# Side-chain replacements in a minibinder against GldH

Trp113, a large aromatic residue flanked by Leu112 and Tyr114, lies on a strand of the target, the gliding motility lipoprotein GldH from Flavobacteriaceae. No binder described here has been made or assayed; structures and binding effects alike are computed.

Target sequence: MHRAVILLGLLIMLGSCSGNNIAFAEYKTIGDGWDKDQAVNFNFRAPDTLNRYNLFINLRNDEKFSFSNIFLIVDMEFPQGKVITDTLEYEMARPDGEWLGKGFTDLKENKLWYKEAVQFPDTGSYEVKILHAMRKNGNVEGVRSLQGITDVGISIERLQ

Starting binder: ISEEEKRLFEEFYERARELQEKNGDFIFPRISWNDENLSDEELRRRLARLKEAFESLFRRLLRR

Folding the sequences together gives this model.
């Protein structure tokens, strides 16, 4: 009886240790549609200034998402006030319509590469702001309310 | 940036996507070559980061 409990505890520890280097992770739920002016904001402090980190944007989508790709505008504000803006495009589905996101249900998890091997220059507070930049053909104003994105998040993982 | 350099990086990017579809956990962004405001310096910086990302991806896959 004691040996079985010890073995189960060791198995849990081994499973828990597999690759979890997350320094920050947060999701925010999108309500009824993601409005083009609705910024999703995240604040974090740099874990340190010596190690390198991988930064990801996480999206959850369902079947209401009607596009094969997504365009994002991402602002990162540094503690000293510097802002870096990236305009990014990610494929969300293959040409045949199969989702690239992972999951067993209709809800798919998409882990989008944002920055690799980042060494933070300052220890203060950073802010990440994410907007969608989706457009329709012939529509200069773009998509007002993007359907099918249920959650937007970021994650920061220590590079081993 | 020469057309040959762009072609080489596009080949790296597509190969990384193929590996990612089979084995990886994340999706790489598309490279935009037709941005008229993209300076050579900024393009080289993006290409350097992609090389680091590619090496990091292989390192992770080897650890699994």
């Amino acid at each position: 009886m004691h040996r079985a409990v010890i073995l189960l505890g060791l198995l849990i520890m081994l499973g828990s240790c597999s690759g979890n280097n997350i320094a920050f992770a947060e999701y925010k739920t999108i309500g009824d549609g993601w409005d083009k002016d609705q910024a999703v904001n995240f604040n974090f402090r740099a874990p340190d200034t010596l190690n390198r980190y991988n930064l990801f944007i996480n999206l959850r989508n369902d079947e209401k998402f009607s596009f094969s790709n997504i365009f994002l505008i991402v602002d990162m504000e540094f503690p000293q006030g510097k802002v870096i803006t990236d305009t990014l495009e990610y494929e969300m589905a293959r040409p045949d319509g199969e989702w690239l996101g992972k999951g067993f249900t209709d809800l798919k998890e998409n882990k989008l590469w944002y920055k690799e091997a980042v060494q933070f220059p300052d220890t203060g507070s950073y802010e990440v702001k994410i907007l969608h930049a989706m457009r329709k053909n012939g529509n200069v104003e773009g998509v007002r309310s993007l359907q099918g994105i249920t959650d937007v998040g970021i994650s920061i993982e220590r590079l081993q | 940036i020469s057309e040959e350099e762009k072609r080489l990086f596009e080949e790296f990017y597509e190969r990384a996507r193929e590996l990612q579809e089979k084995n990886g956990d994340f999706i790489f962004p598309r490279i935009s070559w037709n941005d008229e405001n993209l300076s050579d310096e900024e393009l080289r910086r993006r290409l350097a980061r992609l090389k680091e990302a590619f090496e990091s991806l292989f390192r992770r896959l080897l650890r699994r």

The 64-residue starting binder has no reliably predicted placement on the target. Each candidate is built from the incumbent, the best design so far, and compared with it.

## P29G/R46N

Binder Pro29, in the loop between the helices, and Arg46, in helix 2, have no assignable contacts. The candidate is predicted to bind worse and is dropped. It also lacks a dependable pose, so contacts offer no explanation.

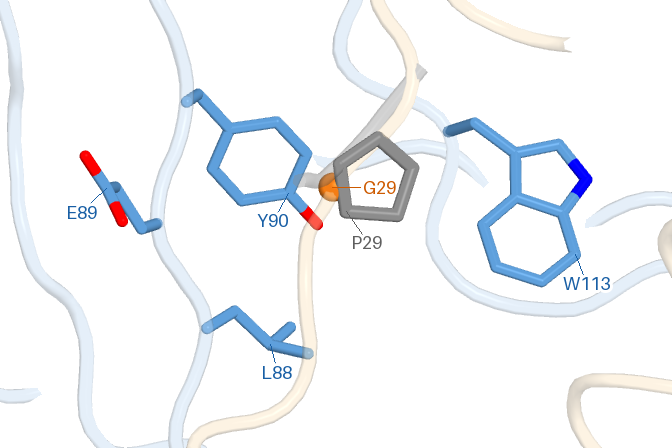
P29G near target Leu88, Glu89, Tyr90 and Trp113, with the old side chain gray, the new one orange and target residues blue. In every panel, a dashed line is a polar contact in that particular model; the discussion ignores those that don't recur across predictions.

## F26A/D35N

Phe26 and Asp35 are binder loop residues, likewise without known partners. This pair is predicted to bind far better and becomes the incumbent. A defined pose appears, with Ala26 resting against target Phe56, Lys111 and Trp113 and hydrogen bonding to Trp113 through its backbone. Asn35 makes no lasting contact. A methyl may fit where a phenyl ring cannot, although neither replacement is tested alone.

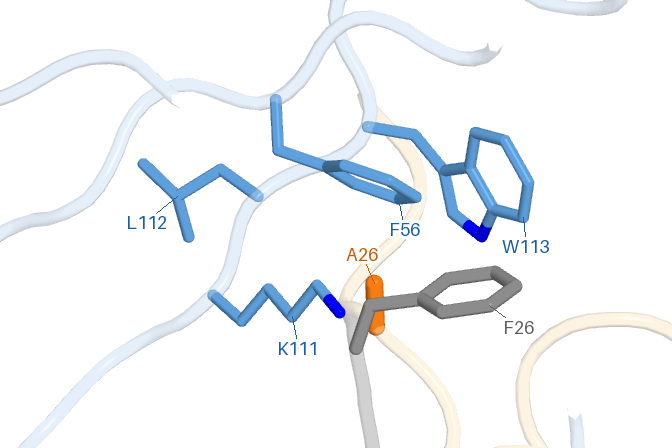
F26A with target Phe56, Lys111, Leu112 and Trp113.

## N35D/F54Y

Binder Asn35 has no stable partner, while Phe54 in helix 2 lies against target Trp113, Tyr114, Lys115 and Glu116. The result is predicted to bind worse. Neither new residue holds a contact. Binder Ala53 loses target Lys115 and Glu116, and Leu57 loses its backbone bond to Glu116, although Ser56 now leans on that glutamate. The added hydroxyl may displace helix 2, but restoring Asp35 could also contribute.

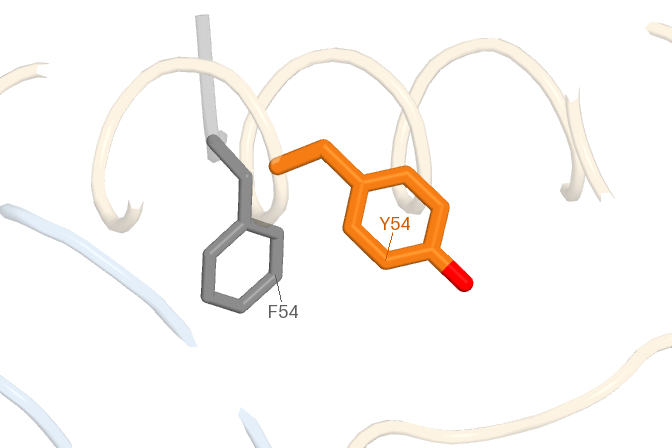
F54Y, with the incumbent overlaid on the candidate's pose and no target residue near enough to draw.

## L61F

Leu61, near the end of binder helix 2, has no persistent target contact. With phenylalanine here, the design is predicted to bind far worse. Phe61 finds no partner, and target Glu116 loses its backbone hydrogen bond from binder Leu57 and its salt bridge with Arg60. The ring probably disturbs the seating of the helix indirectly.

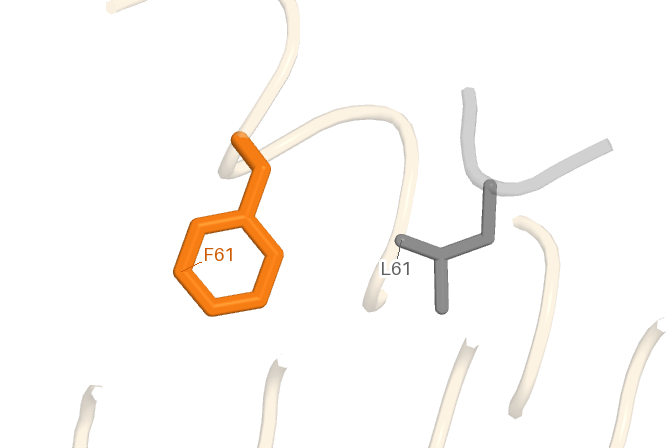
L61F, with the incumbent overlaid on the candidate's pose and no target residue within drawing range.

## F54K

Binder Phe54 covers the target strand from Trp113 to Glu116. The lysine candidate is predicted to bind far worse, and no reliable pose remains. A flexible, charged chain is probably a poor substitute for a nonpolar ring lying over this strand.

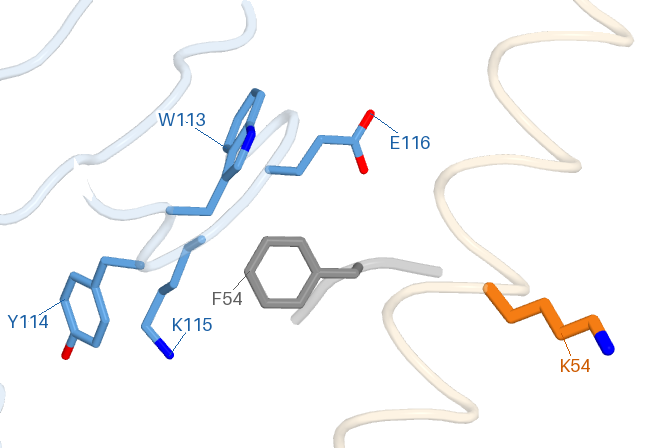
F54K superposed on the incumbent's pose, beside target Trp113, Tyr114, Lys115 and Glu116.

## I31T/S32D

In the binder loop, Ile31 grazes target Glu89, and Ser32 hydrogen bonds to it through both backbone and side chain. Together the replacements are predicted to bind worse. Thr31 and Asp32 only brush Glu89. Aspartate lacks serine's hydroxyl donor and brings like charges together, which may account for the lost bonds.

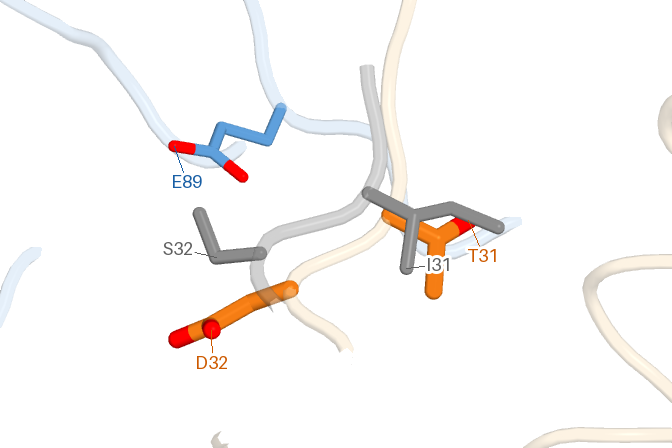
I31T/S32D beside target Glu89.

## A26G/R46H

Binder Ala26 sits against target Phe56, Lys111 and Trp113, and Arg46 against Thr87. This candidate is predicted to bind worse. Gly26 keeps only marginal contact with Lys111 and Trp113. His46 hydrogen bonds to the Thr87 backbone, while binder Ser32 loses its side-chain bond to target Glu89. Removing the methyl plausibly costs packing and loosens the loop, though His46 may share responsibility.

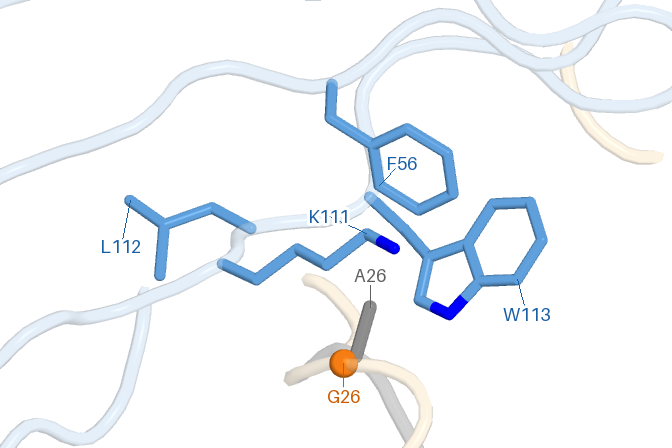
A26G with target Phe56, Lys111, Leu112 and Trp113.

## R17K/S56A

Arg17 in binder helix 1 forms a salt bridge with target Glu91, and Ser56 in helix 2 skims Glu116. Although both replacements are conservative, the candidate is predicted to bind far worse and has no dependable placement. Lysine may not reproduce arginine's reach and bonding geometry, but its effect cannot be separated from that of Ala56.

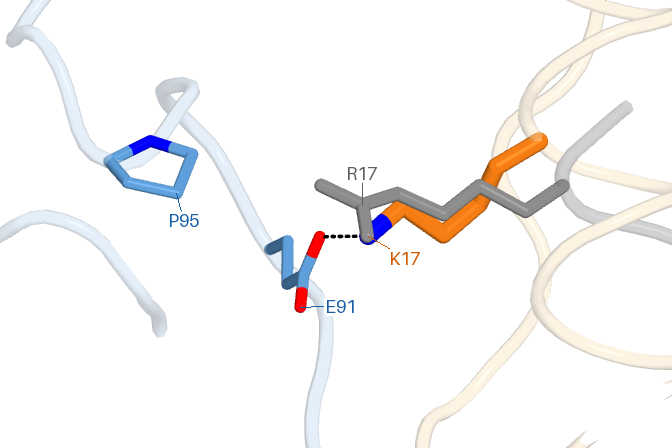
R17K near target Glu91 and Pro95.

## F28N/F54K

Binder Phe28, in the loop, and Phe54 both lie against target Trp113. Without these rings, the design is predicted to bind far worse and loses its defined pose. Both replacements remove nonpolar cover from the tryptophan. Because F54K alone has the same effect, the cost of Asn28 is unknown.

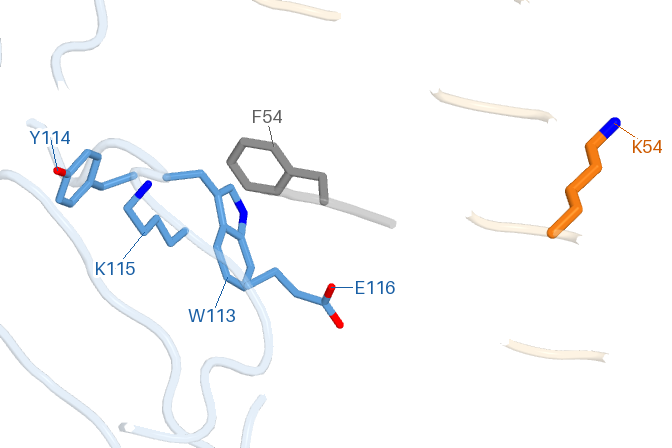
F54K superposed on the incumbent's pose, with target Trp113 through Glu116.

## S32D

Binder Ser32 hydrogen bonds to target Glu89. On its own, aspartate yields a candidate that is predicted to bind far worse, with no settled pose. Repulsion from Glu89 is a reasonable inference, but the milder result with I31T suggests that the penalty depends on the surrounding sequence.

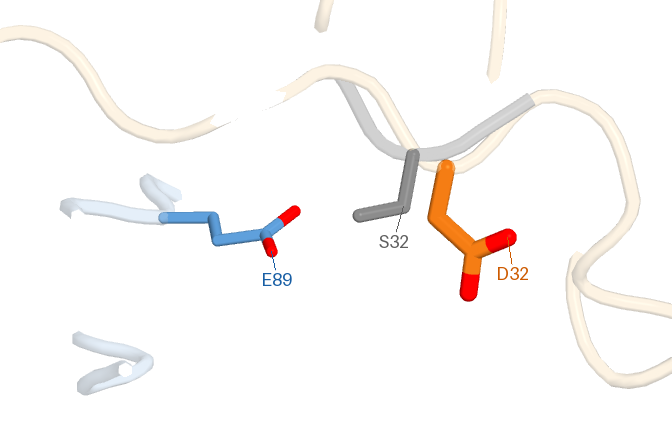
S32D superposed on the incumbent's pose, next to target Glu89.

## P29N

Pro29 in the binder loop rests on target Tyr90. The asparagine version is predicted to bind far worse and cannot be placed reliably. Proline probably supplies both a nonpolar surface for the tyrosine and a restraint on the loop, and asparagine offers neither.

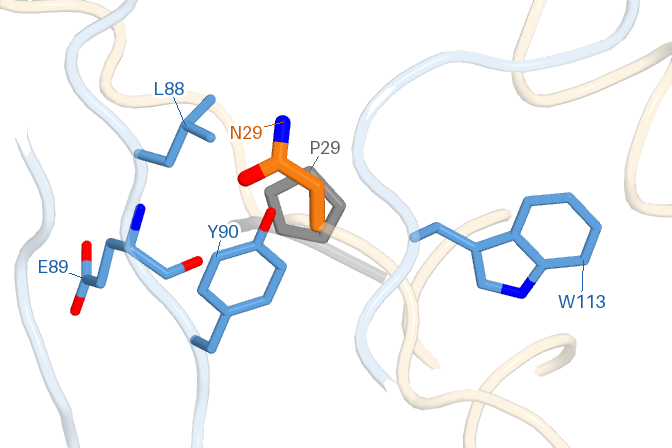
P29N among target Leu88, Glu89, Tyr90 and Trp113.

## Q20M

Gln20 in binder helix 1 makes only glancing contact with target loop residues Leu100 and Lys102. With methionine, the binder is predicted to bind far worse, and its pose becomes uncertain. Such light contacts do not explain the size of the loss, though a polar amide may suit this loop better.

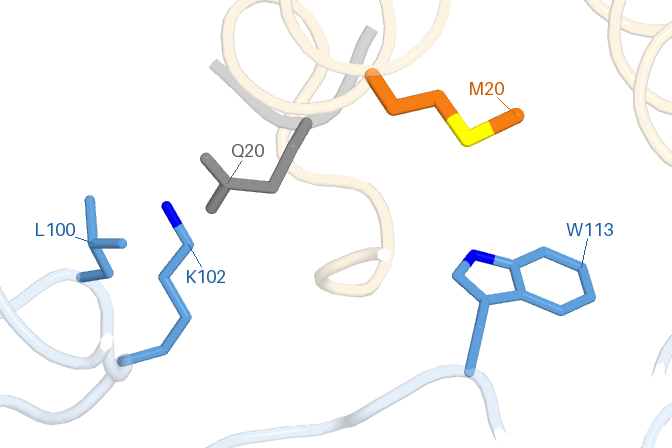
Q20M near target Leu100, Lys102 and Trp113.

## S56L

Binder Ser56 lies at the fringe of target Glu116. Leucine gives a design that is predicted to bind far worse, without a trustworthy pose. The larger nonpolar group may crowd the charged residues on this part of the strand.

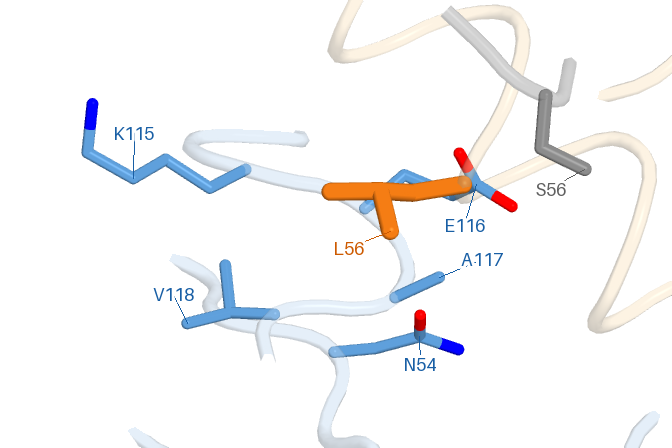
S56L superposed on the incumbent's pose, near target Lys115, Glu116, Ala117 and Val118.

## D25E/F28L

In the binder loop, Asp25 brushes target Trp113 and Phe28 presses against it. The pair is predicted to bind far worse. The pose shifts, leaving Glu25 without a stable partner and Leu28 just reaching target Tyr90. Binder Pro29 and Ala53 move onto Trp113, and Arg17 approaches the like charge of target Arg94. Binder Tyr13, Arg46 and Ala53 lose their respective contacts with target Glu91, Thr87 and Lys115. Leucine may not replace the aromatic packing, although it is not tested alone.

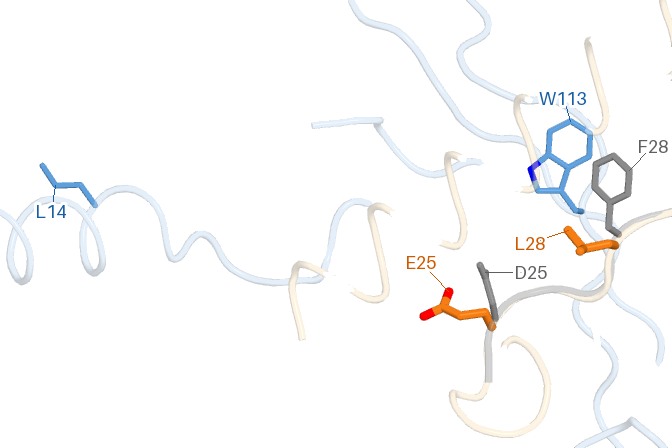
D25E/F28L with target Leu14 and Trp113.

## A53T

Ala53 in binder helix 2 contacts target Lys115 and shares a backbone hydrogen bond with Glu116. The threonine candidate is predicted to bind far better and takes over as incumbent. Thr53 retains Lys115 but not the backbone bond. Binder Ala26 gains target Leu112 and Pro29 gains Leu88, while Ile27 leaves Tyr90 and Arg30 loses a salt bridge with Glu91. The slightly larger side chain may reseat the binder so that its loop meets the target leucines.

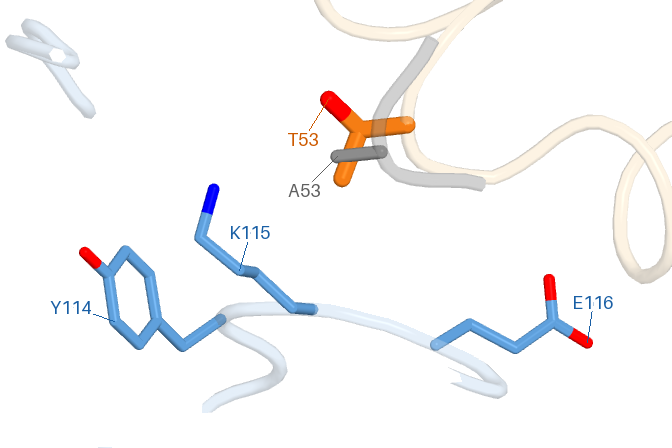
A53T beside target Tyr114, Lys115 and Glu116.

## D25E/S32D

In the new incumbent, binder Asp25 has no steady partner, and Ser32 still hydrogen bonds to target Glu89. This candidate is predicted to bind about as well and is not adopted. Glu25 remains free, and Asp32 only grazes Glu89. The interface with Thr53 may tolerate losing those bonds, or Glu25 may compensate.

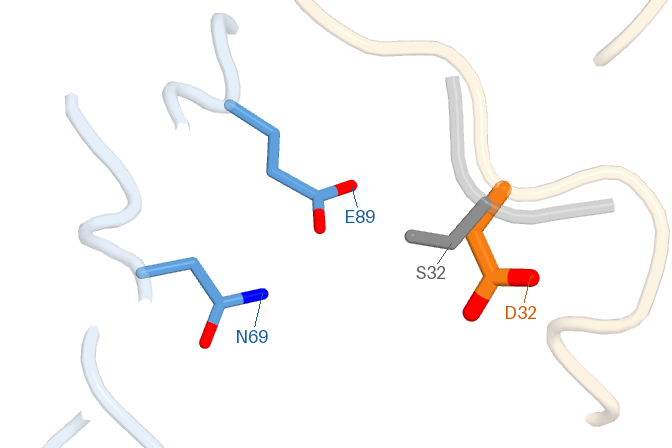
S32D near target Asn69 and Glu89.

## Y13L/R30Q

Tyr13 in binder helix 1 lies against target Glu91 and hydrogen bonds to it. Binder loop residue Arg30 rests on target Glu89 and pairs with its backbone. Replacing both gives a design predicted to bind far worse. Gln30 keeps those contacts, but Leu13 has none that persist, and the pose moves. Binder Glu21, Ala26 and Ile27 lose target Arg94, Leu112 and Leu100, respectively, while binder Leu19, Asn23 and Asp25 meet Glu116, Trp113 and Lys102. Loss of the tyrosine anchor is the likelier cause, though the lost charge at position 30 may matter.

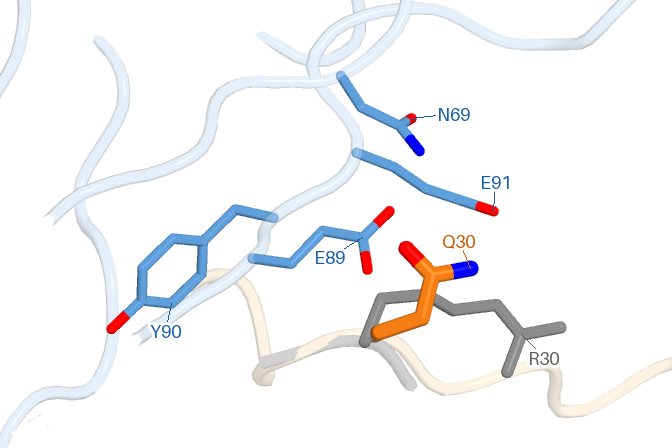
R30Q with target Asn69, Glu89, Tyr90 and Glu91.

## I27L/F28Y

Binder Ile27 contacts target Leu100 and Leu112 and pairs with the backbone of Lys111 and Trp113, while Phe28 lies on Trp113. The candidate is predicted to bind far worse. Yet Leu27 keeps the same contacts, and Tyr28 stays on Trp113 and adds a hydrogen bond to it. Binder Thr53 loses target Lys115, but the contacts otherwise leave the large drop unexplained.

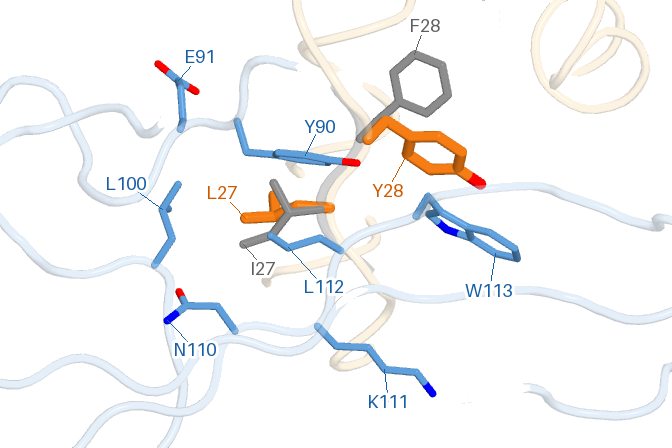
I27L/F28Y among target Tyr90, Leu100, Lys111, Leu112 and Trp113.

## The resulting design and what the site favors

The best design carries F26A/D35N/A53T. It has a confidently modelled interface and is predicted to bind far better than the starting binder.

Final binder: ISEEEKRLFEEFYERARELQEKNGDAIFPRISWNNENLSDEELRRRLARLKETFESLFRRLLRR

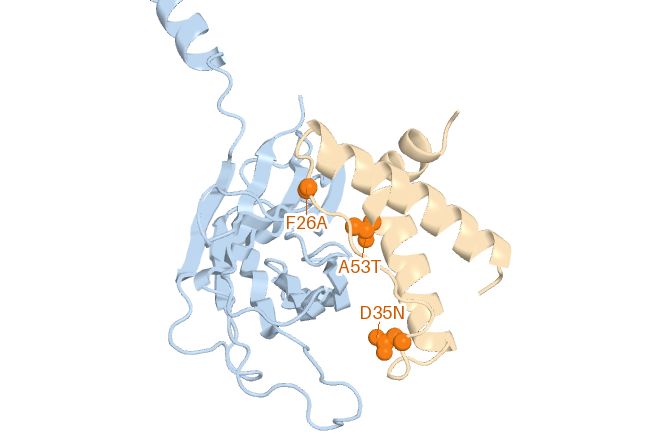
The whole complex, with the target pale blue, the binder pale orange and side chains that differ from the start as orange spheres.

The predictions favor a binder loop that bonds backbone to backbone with the target's strands, through Ile27 to Lys111 and Trp113 and through Arg30 to Glu89. Within that loop, the preferred side chains are a small alanine at 26 against target Phe56, Leu112 and Trp113, isoleucine at 27 against Leu100 and Leu112, phenylalanine at 28 on Trp113, and proline at 29 on Leu88 and Tyr90. In helix 2, they favor threonine at 53 against target Lys115 and phenylalanine at 54 over Trp113 through Glu116.

Polar contacts surround this core. Binder Tyr13, Gln20 and Ser32 hydrogen bond to target Glu91, the Leu100 backbone and Glu89, respectively, and binder Glu21, Arg49 and Arg60 form salt bridges with target Arg94, Asp86 and Glu116. Arg17 is also worth retaining, though it is only tested in a pair.

The predictions disfavor lysine at binder position 54, asparagine at 29, methionine at 20, and added bulk at 56 or 61. Aspartate at 32 is at best tolerated. Even conservative replacements at 27, 28 and 54 appear only in candidates predicted to bind worse, so these positions are best left as they are.